# Worked steps on the uL22 helix face: what a three-helix binder needs

An exposed tyrosine at the end of a helix, just before a loop, gives this target site its character: a flat aromatic ring with a proline close by. The target is the large ribosomal subunit protein uL22 from Bacillota, possibly one domain of it; uL22 is a component of the ribosome's large subunit. The binder is a 71-residue minibinder.

Every structure and binding effect described here is computed from structural models; none has been measured.

Target sequence: MSRDELTKQRYKLVKKKPTHRKSNRPAILTKNEKKKLGIGKDEGRAILQYARISPSKVKIVIDLIRGKDLDEAYAIIRYTPKAASEILIKLLKSAEANAVNNNDLDRDKLYVAEAYANQGPTLKRIRPRARGSANRIRKRTSHISLVVRERE

Starting binder sequence: DENYFPDLSEEERRDLMRFLVIMVMRIAEARDKKLFEGFIGLYRDLMSEEEFERFREHQLELYNYLYRLSQ

Predicted structure:
């Protein structure tokens, strides 16, 4: 059964879930409805909130890996600067583990199906009387999501 | 010729330079100058501003060359 067919059957089971907006878009499913329908068992998803990397830097790398096979995505991340590569390698490994270990997907078929980053809060701390006391650094953060799926 | 990454071993530097060529080629084939600038910009903090400007100019020359070849 294709992913599109599976998605259609899953929405049939929820039927006419009300939506806040008057539109033709499918209703947003609750966590319990997603679990009941088995939604998400055909993928590995990982989310990292408050990552200590600027959104602009992480978005560049995300654009390079989106759509790539898992091994190619790892290769691309490996050669980016260390701050981005350390964060993204860990996150991609988590998505891979969720796909393979939790949902029994075939590692050799995995690709980066979704990847995106949103701006998180800017962290600003001033430490008076610390060594290097003039170091007031604005630290932008990112909320990063990666989803791997099997290619069809 | 130029060593923008003095903390890398010779092998690591060679691998990184090969990676940079491959990525610049892919970005040039996609005609995405904005992505090129962003990608090269990822390396700004690894070198001085003067070194970065030379590095960027070299990569831009490569981008333009590969852009023309990919027509």
């Amino acid at each position: 059964m294709s992913r599109d067919e599976l998605t259609k059957q899953r929405y049939k089971l929820v039927k006419k879930k009300p939506t806040h907006r008057k539109s033709n878009r499918p209703a947003i499913l609750t966590k319990n409805e997603k679990k009941k329908l088995g939604i998400g068992k055909d993928e590995g998803r990982a989310i990292l909130q408050y990552a200590r990397i600027s959104p602009s830097k992480v978005k560049i790398v995300i654009d390079l890996i989106r759509g790539k096979d898992l091994d190619e995505a790892y290769a691309i991340i490996r050669y980016t600067p260390k701050a981005a590569s350390e964060i993204l390698i860990k996150l991609l490994k988590s998505a891979e583990a969720n796909a393979v270990n939790n949902n029994d997907l075939d590692r050799d078929k995995l690709y980066v199906a979704e990847a995106y980053a949103n701006q998180g809060p800017t962290l600003k701390r001033i430490r008076p009387r610390a060594r290097g006391s003039a170091n007031r650094i604005r630290k932008r953060t990112s909320h990063i999501s990666l989803v791997v799926r099997e290619r069809e | 010729d130029e060593n923008y990454f003095p903390d890398l071993s010779e092998e690591e530097r060679r691998d990184l330079m090969r990676f940079l060529v491959i990525m610049v080629m892919r970005i040039a084939e996609a005609r995405d100058k904005k992505l090129f600038e962003g990608f090269i910009g990822l390396y700004r903090d690894l070198m001085s501003e003067e070194e970065f400007e030379r590095f960027r100019e070299h990569q831009l020359e490569l981008y333009n060359y590969l852009y023309r070849l990919s027509q």

The tyrosine is the target's Y79, and the proline is P81. Nearby, the target offers a greasy patch (I60, L64, I76) edged by charges (K57, D63, K68, E72). In the starting model, the binder's helix 1 lays D15, L16 and F19 against Y79 and M23 against L64, while R26 forms a salt bridge with E72. Helix 2 sets L35 and F39 on the greasy patch, L42 across K57, I60 and P81, Y43 and L46 on P81, and D45 in a salt bridge with K57. Y43 also hydrogen-bonds to the backbone of Y79.

Each step changes the working design, meaning the best one so far.

## Step 1: D15S/M23F/Y43F

Assuming the D15S/M23F/Y43F variant were built, would it beat the starting design at binding uL22?

Prediction: Probably not; it would fall far short. The working design stays as it was. Before the mutations, D15 packs against the target's Y79, M23 against L64, and Y43 against P81 with a hydrogen bond to Y79's backbone. The variant's pose is too uncertain to show what replaces these contacts. Phenylalanine cannot make the tyrosine's side-chain hydrogen bond, which may contribute, but the three mutations are not separated.

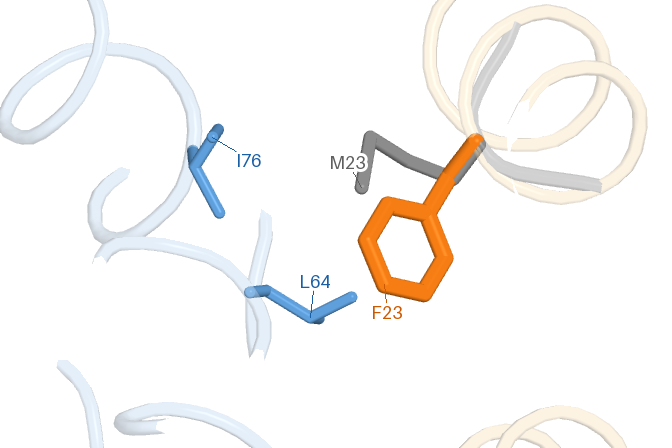
M23F modelled onto the earlier design's pose, near target residues L64 and I76; the old side chain is gray, the new one orange and the target's residues blue. Throughout, dashed lines are the polar contacts of just the one model drawn; only those that persist from model to model count as bonds in the text.

## Step 2: D15N/M23Q

Is complex formation with the target favoured or disfavoured by D15N/M23Q?

Prediction: Favoured. Both mutations are carried forward. N15 still rests on the target's Y79, as D15 did. Q23 only grazes L64 and I76, where M23 had packed on L64, and the binder's R26 now lies near K68, a like charge. These contacts look no richer than before, so they do not explain the gain, and neither mutation can claim it alone.

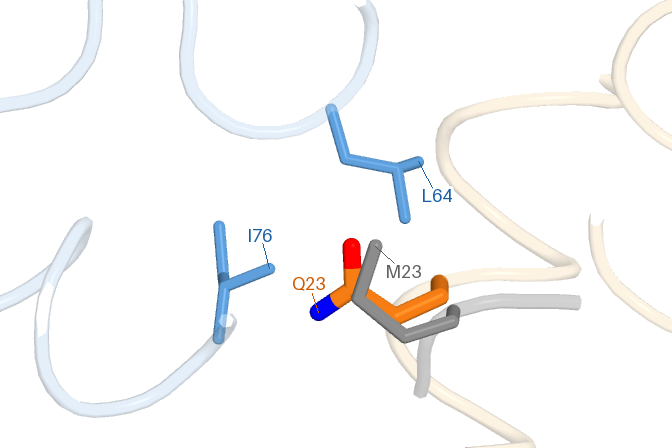
M23Q, with target residues L64 and I76.

## Step 3: L16M

If you can, please tell me: with L16M, does the binder become less sticky toward uL22?

Prediction: No, it becomes stickier. M16 joins the working design. This mutation stands alone, so the predicted gain belongs to it. Leucine and methionine both pack on the target's Y79; the contact is kept rather than replaced. Methionine's longer, unbranched side chain may settle better against the aromatic ring.

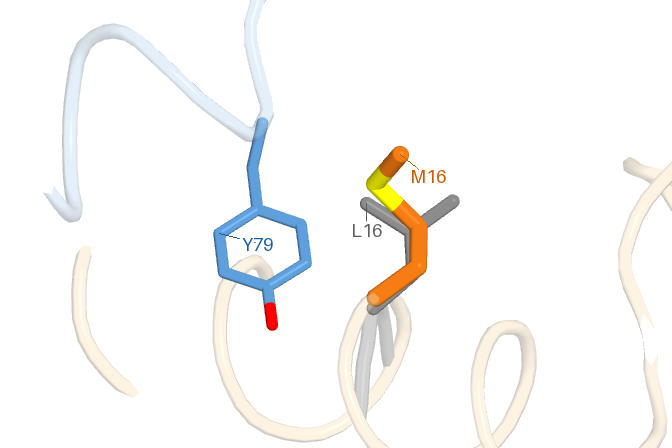
L16M, with target residue Y79.

## Step 4: I27Y/F39M/L42I

Suppose the I27Y/F39M/L42I variant were built. Would it outdo the working design at binding the target?

Prediction: Probably not; it would fall far short. None of the three is kept. In the working design, I27 and F39 pack on the target's L64, and L42 covers K57, I60 and P81. No reliable placement emerges for the new side chains. All three mutations reshape greasy side chains in one region, so a spoiled fit is a reasonable inference, though the culprit is unknown.

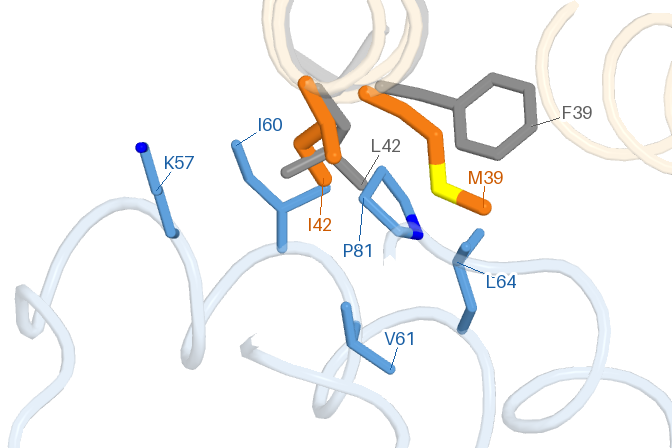
L42I and F39M modelled onto the earlier design's pose, with target residues K57, I60, V61, L64 and P81.

## Step 5: I27V/L42T/Y43N

Does I27V/L42T/Y43N favour or disfavour complex formation with uL22?

Prediction: Strongly disfavoured. The working design is unchanged. I27 had packed on the target's L64, L42 on K57, I60 and P81, and Y43 on P81 while hydrogen-bonding to Y79's backbone. What the replacements do cannot be read from so doubtful a pose. Threonine and asparagine are smaller and more polar than the residues they replace, so lost greasy contact is a likely factor, not a proven one.

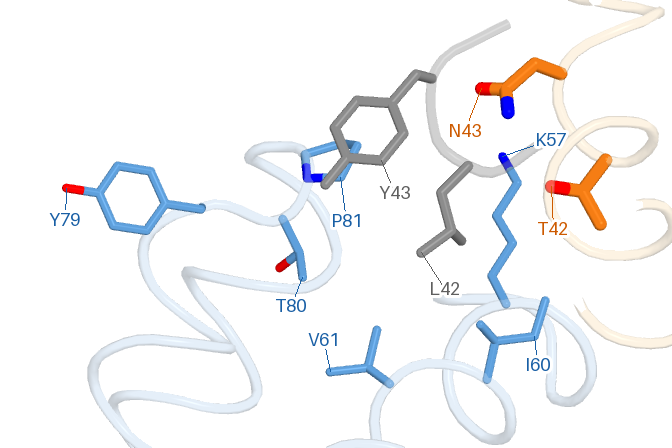
L42T and Y43N modelled onto the earlier design's pose, with target residues K57, I60, V61, Y79, T80 and P81.

## Step 6: M25R

With M25R on helix 1, does the binder become less sticky toward the target?

Prediction: No, equally sticky. The mutation is not carried forward, and M25 stays. Neither methionine nor arginine has a steady contact with uL22. A residue that does not touch the target can plausibly swap a greasy side chain for a charged one at little cost to binding.

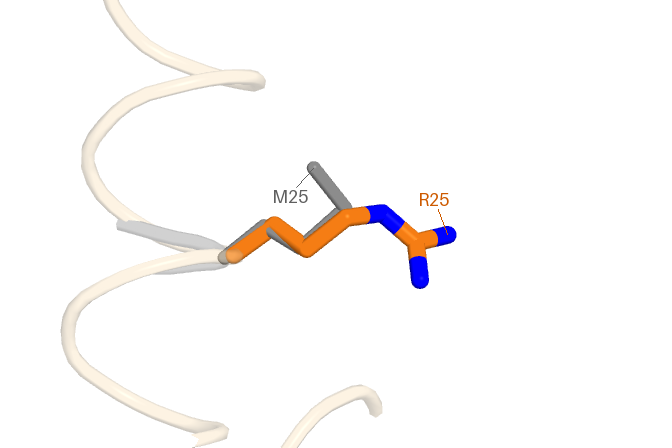
M25R, with no target residue close enough to be drawn.

## Step 7: M16Q/Y43F

Were the M16Q/Y43F variant built, would it beat the working design at binding uL22?

Prediction: Probably not; they'd be about even. Neither mutation is kept. Y43 loses its hydrogen bond to the backbone of the target's Y79, but F43 still packs on P81. Q16 still packs on Y79 and gains a hydrogen bond to that same backbone. Elsewhere, D45 pairs with K57 and L46 packs on P81. One hydrogen bond may offset the other, but the pair does not reveal what either mutation does alone.

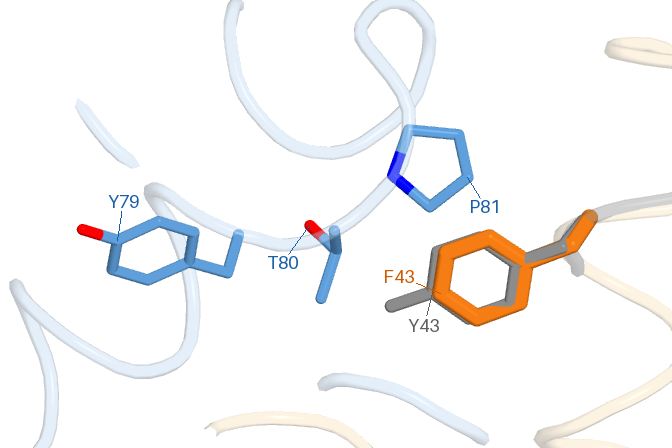
Y43F, with target residues Y79, T80 and P81.

## Step 8: F19L/Y43F/D45S

Is complex formation favoured or disfavoured by F19L/Y43F/D45S?

Prediction: Strongly disfavoured. All three are dropped. F19 had packed on the target's I76 and Y79, Y43 on P81 with its hydrogen bond to Y79's backbone, and D45 had only grazed K57. The new contacts cannot be trusted. Y43F came out even in step 7, though beside M16Q, so suspicion leans toward the other two. F19L removes an aromatic ring from the Y79 contact, a plausible cost.

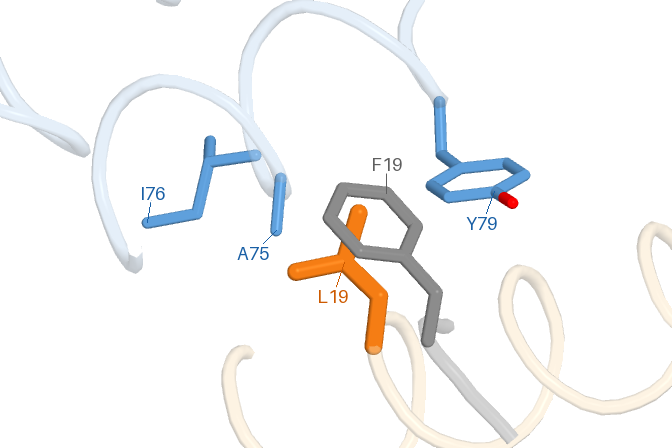
F19L, with target residues A75, I76 and Y79.

## Step 9: L20F/R56Y/N64E

If you can, please tell me: does L20F/R56Y/N64E make the binder less sticky toward uL22?

Prediction: No, it becomes stickier. All three mutations enter the working design. Yet L20 on helix 1, and R56 and N64 on helix 3, have no steady target contact before or after. Elsewhere, R26 now packs on the target's K68 and L35 on D63. Any benefit is therefore probably indirect, perhaps through the binder's own packing; the contacts do not settle it.

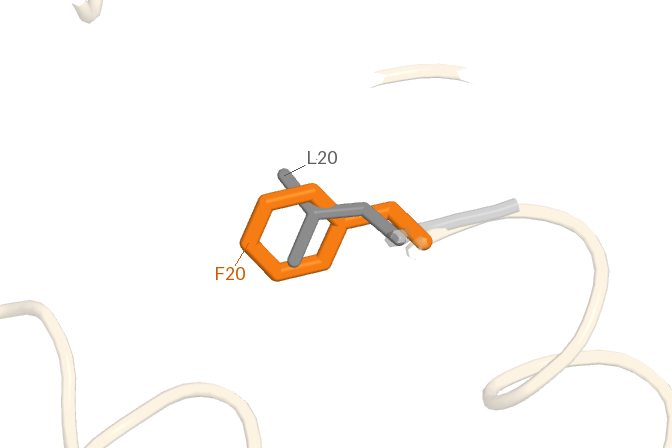
L20F, with no target residue close enough to be drawn.

## Step 10: Q23N/F39L/Y43R

Assuming the Q23N/F39L/Y43R variant were built, would it bind the target better than the working design?

Prediction: Probably not; it would fall far short. The working design stands. Q23 had lightly touched the target's L64, E72 and I76, F39 had packed on L64, and Y43 had held P81 and Y79's backbone. The replacements have no dependable pose. Two aromatic rings disappear from helix 2, which may leave less surface to cover the greasy patch and P81.

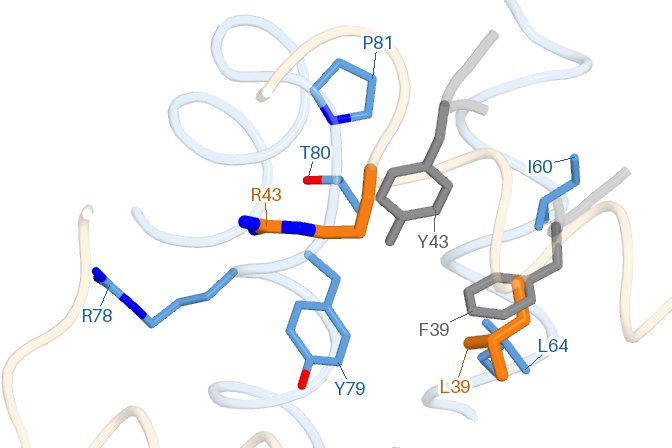
Y43R and F39L, with target residues I60, L64, R78, Y79, T80 and P81.

## Step 11: R26Q/F39S/L42I

Does R26Q/F39S/L42I favour complex formation, or disfavour it?

Prediction: Strongly disfavoured. Nothing is carried forward. R26 had made a salt bridge with the target's E72 while packing on K68, despite the like charge. F39 had packed on L64, and L42 on K57, I60 and P81. The variant's own contacts remain unclear. Glutamine is neutral and cannot keep the salt bridge, one plausible loss among three mutations.

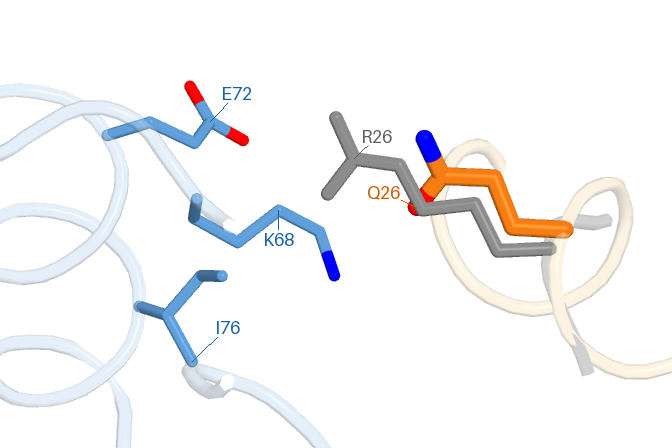
R26Q modelled onto the earlier design's pose, with target residues K68, E72 and I76.

## Step 12: M25R/E51I/E61R

Is the binder less sticky toward uL22 with M25R/E51I/E61R?

Prediction: No, it becomes stickier. All three are kept. Residue 25 lies on helix 1, and 51 and 61 on helix 3; none has a steady target contact with either side chain. M25R came out even alone in step 6, though in an earlier background, so it is not an obvious source of the gain. The contacts offer no explanation.

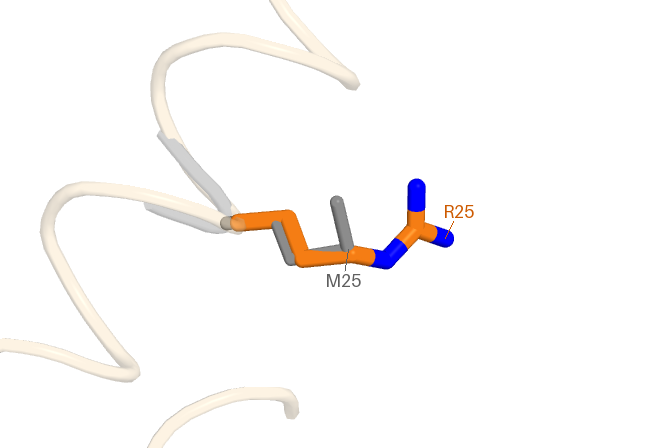
M25R, with no target residue close enough to be drawn.

## Step 13: Q23L/R26T/D45H

If the Q23L/R26T/D45H variant were made, would it beat the working design at binding the target?

Prediction: Probably not; it would fall far short. None is adopted. Q23 had packed on the target's I76, R26 had bridged to E72 and packed on K68, and D45 had brushed K57. Their successors cannot be placed with confidence. Threonine is short and uncharged, so losing the pairing with E72 is a plausible part of the cost.

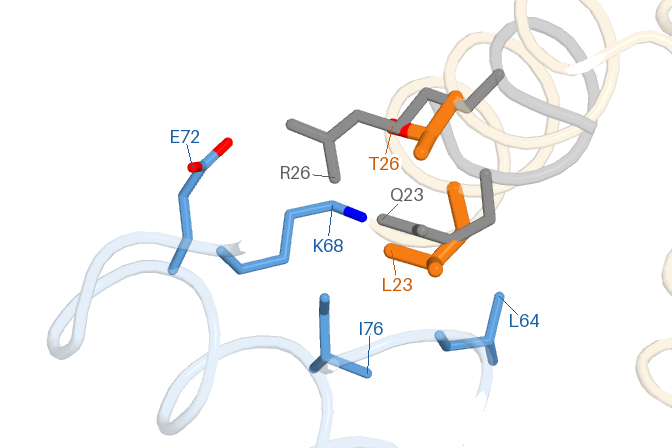
Q23L and R26T, with target residues L64, K68, E72 and I76.

## Step 14: M16L/L35A/L42I

Is complex formation with uL22 favoured or disfavoured by M16L/L35A/L42I?

Prediction: Strongly disfavoured. The working design keeps M16, L35 and L42. These had packed on the target's Y79, on D63, and on K57, I60 and P81 respectively; the variant's contacts are uncertain. M16L reverses the gain of step 3, and alanine is much smaller than leucine, so lost packing is likely, but the shares are unknown.

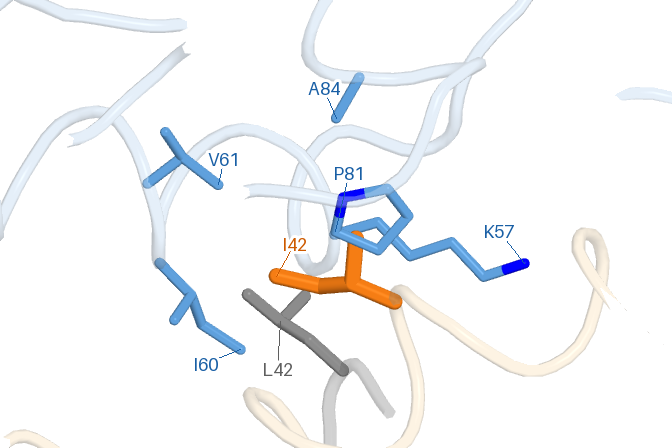
L42I, with target residues K57, I60, V61, P81 and A84.

## Step 15: R26V/F39Q/L42K

Does the binder become less sticky toward the target with R26V/F39Q/L42K?

Prediction: Yes, far less sticky. No mutation is kept. R26 had paired with the target's E72 and packed on K68, F39 had covered L64, and L42 had covered K57, I60 and P81. No convincing pose shows what follows. L42K would put a positive charge where leucine lay against K57, so repulsion may add to the other losses.

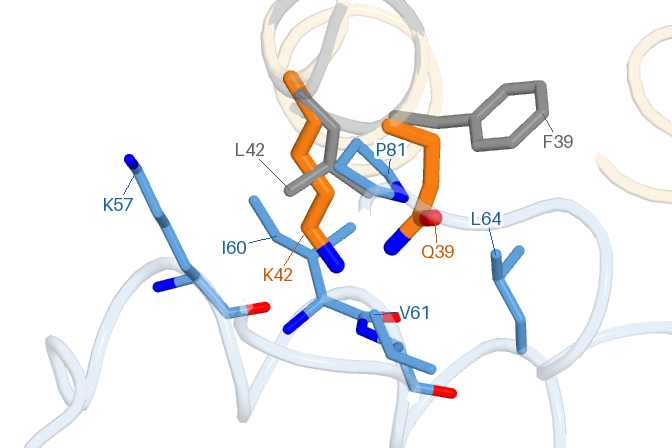
L42K and F39Q modelled onto the earlier design's pose, with target residues K57, I60, V61, L64 and P81.

## Step 16: Q23I/I27F

Assuming the Q23I/I27F variant were built, would it beat the working design at binding uL22?

Prediction: Probably not; it would fall far short. Q23 and I27 stay. Here the new contacts can be read: I23 leaves the target's I76 for L64, F27 stays on L64, and F39 gains I60, while L35 loses D63. Greasy contact is plentiful, so it does not explain the drop. Bulkier phenylalanine may disturb the fit, but the two mutations are not separated.

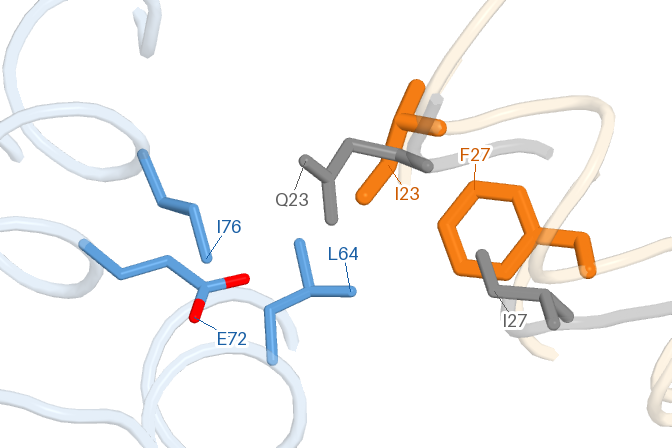
Q23I and I27F, with target residues L64, E72 and I76.

## The final design

The best design is the one reached at step 12, carrying D15N, L16M, L20F, M23Q, M25R, E51I, R56Y, E61R and N64E. It is predicted to bind far better than the start, through a confidently modelled interface.

Final binder sequence: DENYFPDLSEEERRNMMRFFVIQVRRIAEARDKKLFEGFIGLYRDLMSEEIFERFYEHQLRLYEYLYRLSQ

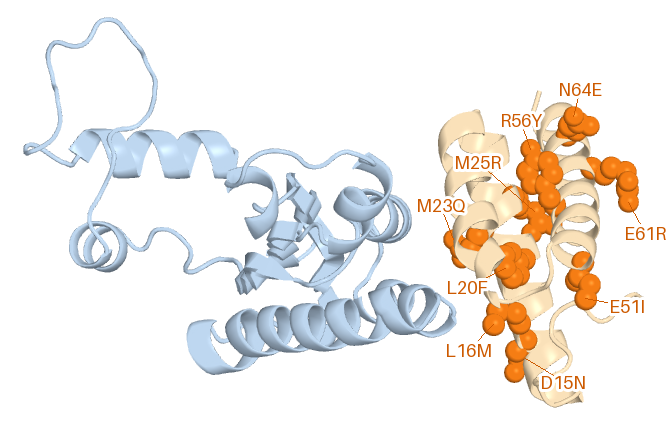
The whole final complex, with the target in pale blue, the binder in pale orange, and the side chains that differ from the start as orange spheres.

## What this target wants from a binder

The predictions favor a mostly greasy surface with a few well-placed polar groups. Around the target's Y79, they favor methionine at 16, the clearest single lesson, supported by N15 and an aromatic F19. Over L64, they favor keeping I27 and F39: every replacement tried at either position came with a large predicted loss, though always in company. The same holds for L42 across K57, I60 and P81, where isoleucine, threonine and lysine all appeared in failing sets.

At 26, arginine suits E72 even with K68 nearby; neutral replacements appeared only in much weaker variants. At 23, glutamine belongs to the best design, while phenylalanine, asparagine, leucine and isoleucine sat in poor combinations. Y43 is best kept aromatic: phenylalanine broke even once, beside M16Q, but asparagine and arginine came with large losses.

What to avoid, then, is trimming or recharging the greasy core, or assuming that more greasy contact means stronger predicted binding. Positions away from the target deserve attention too: two sets of such mutations brought predicted gains that the contacts cannot explain.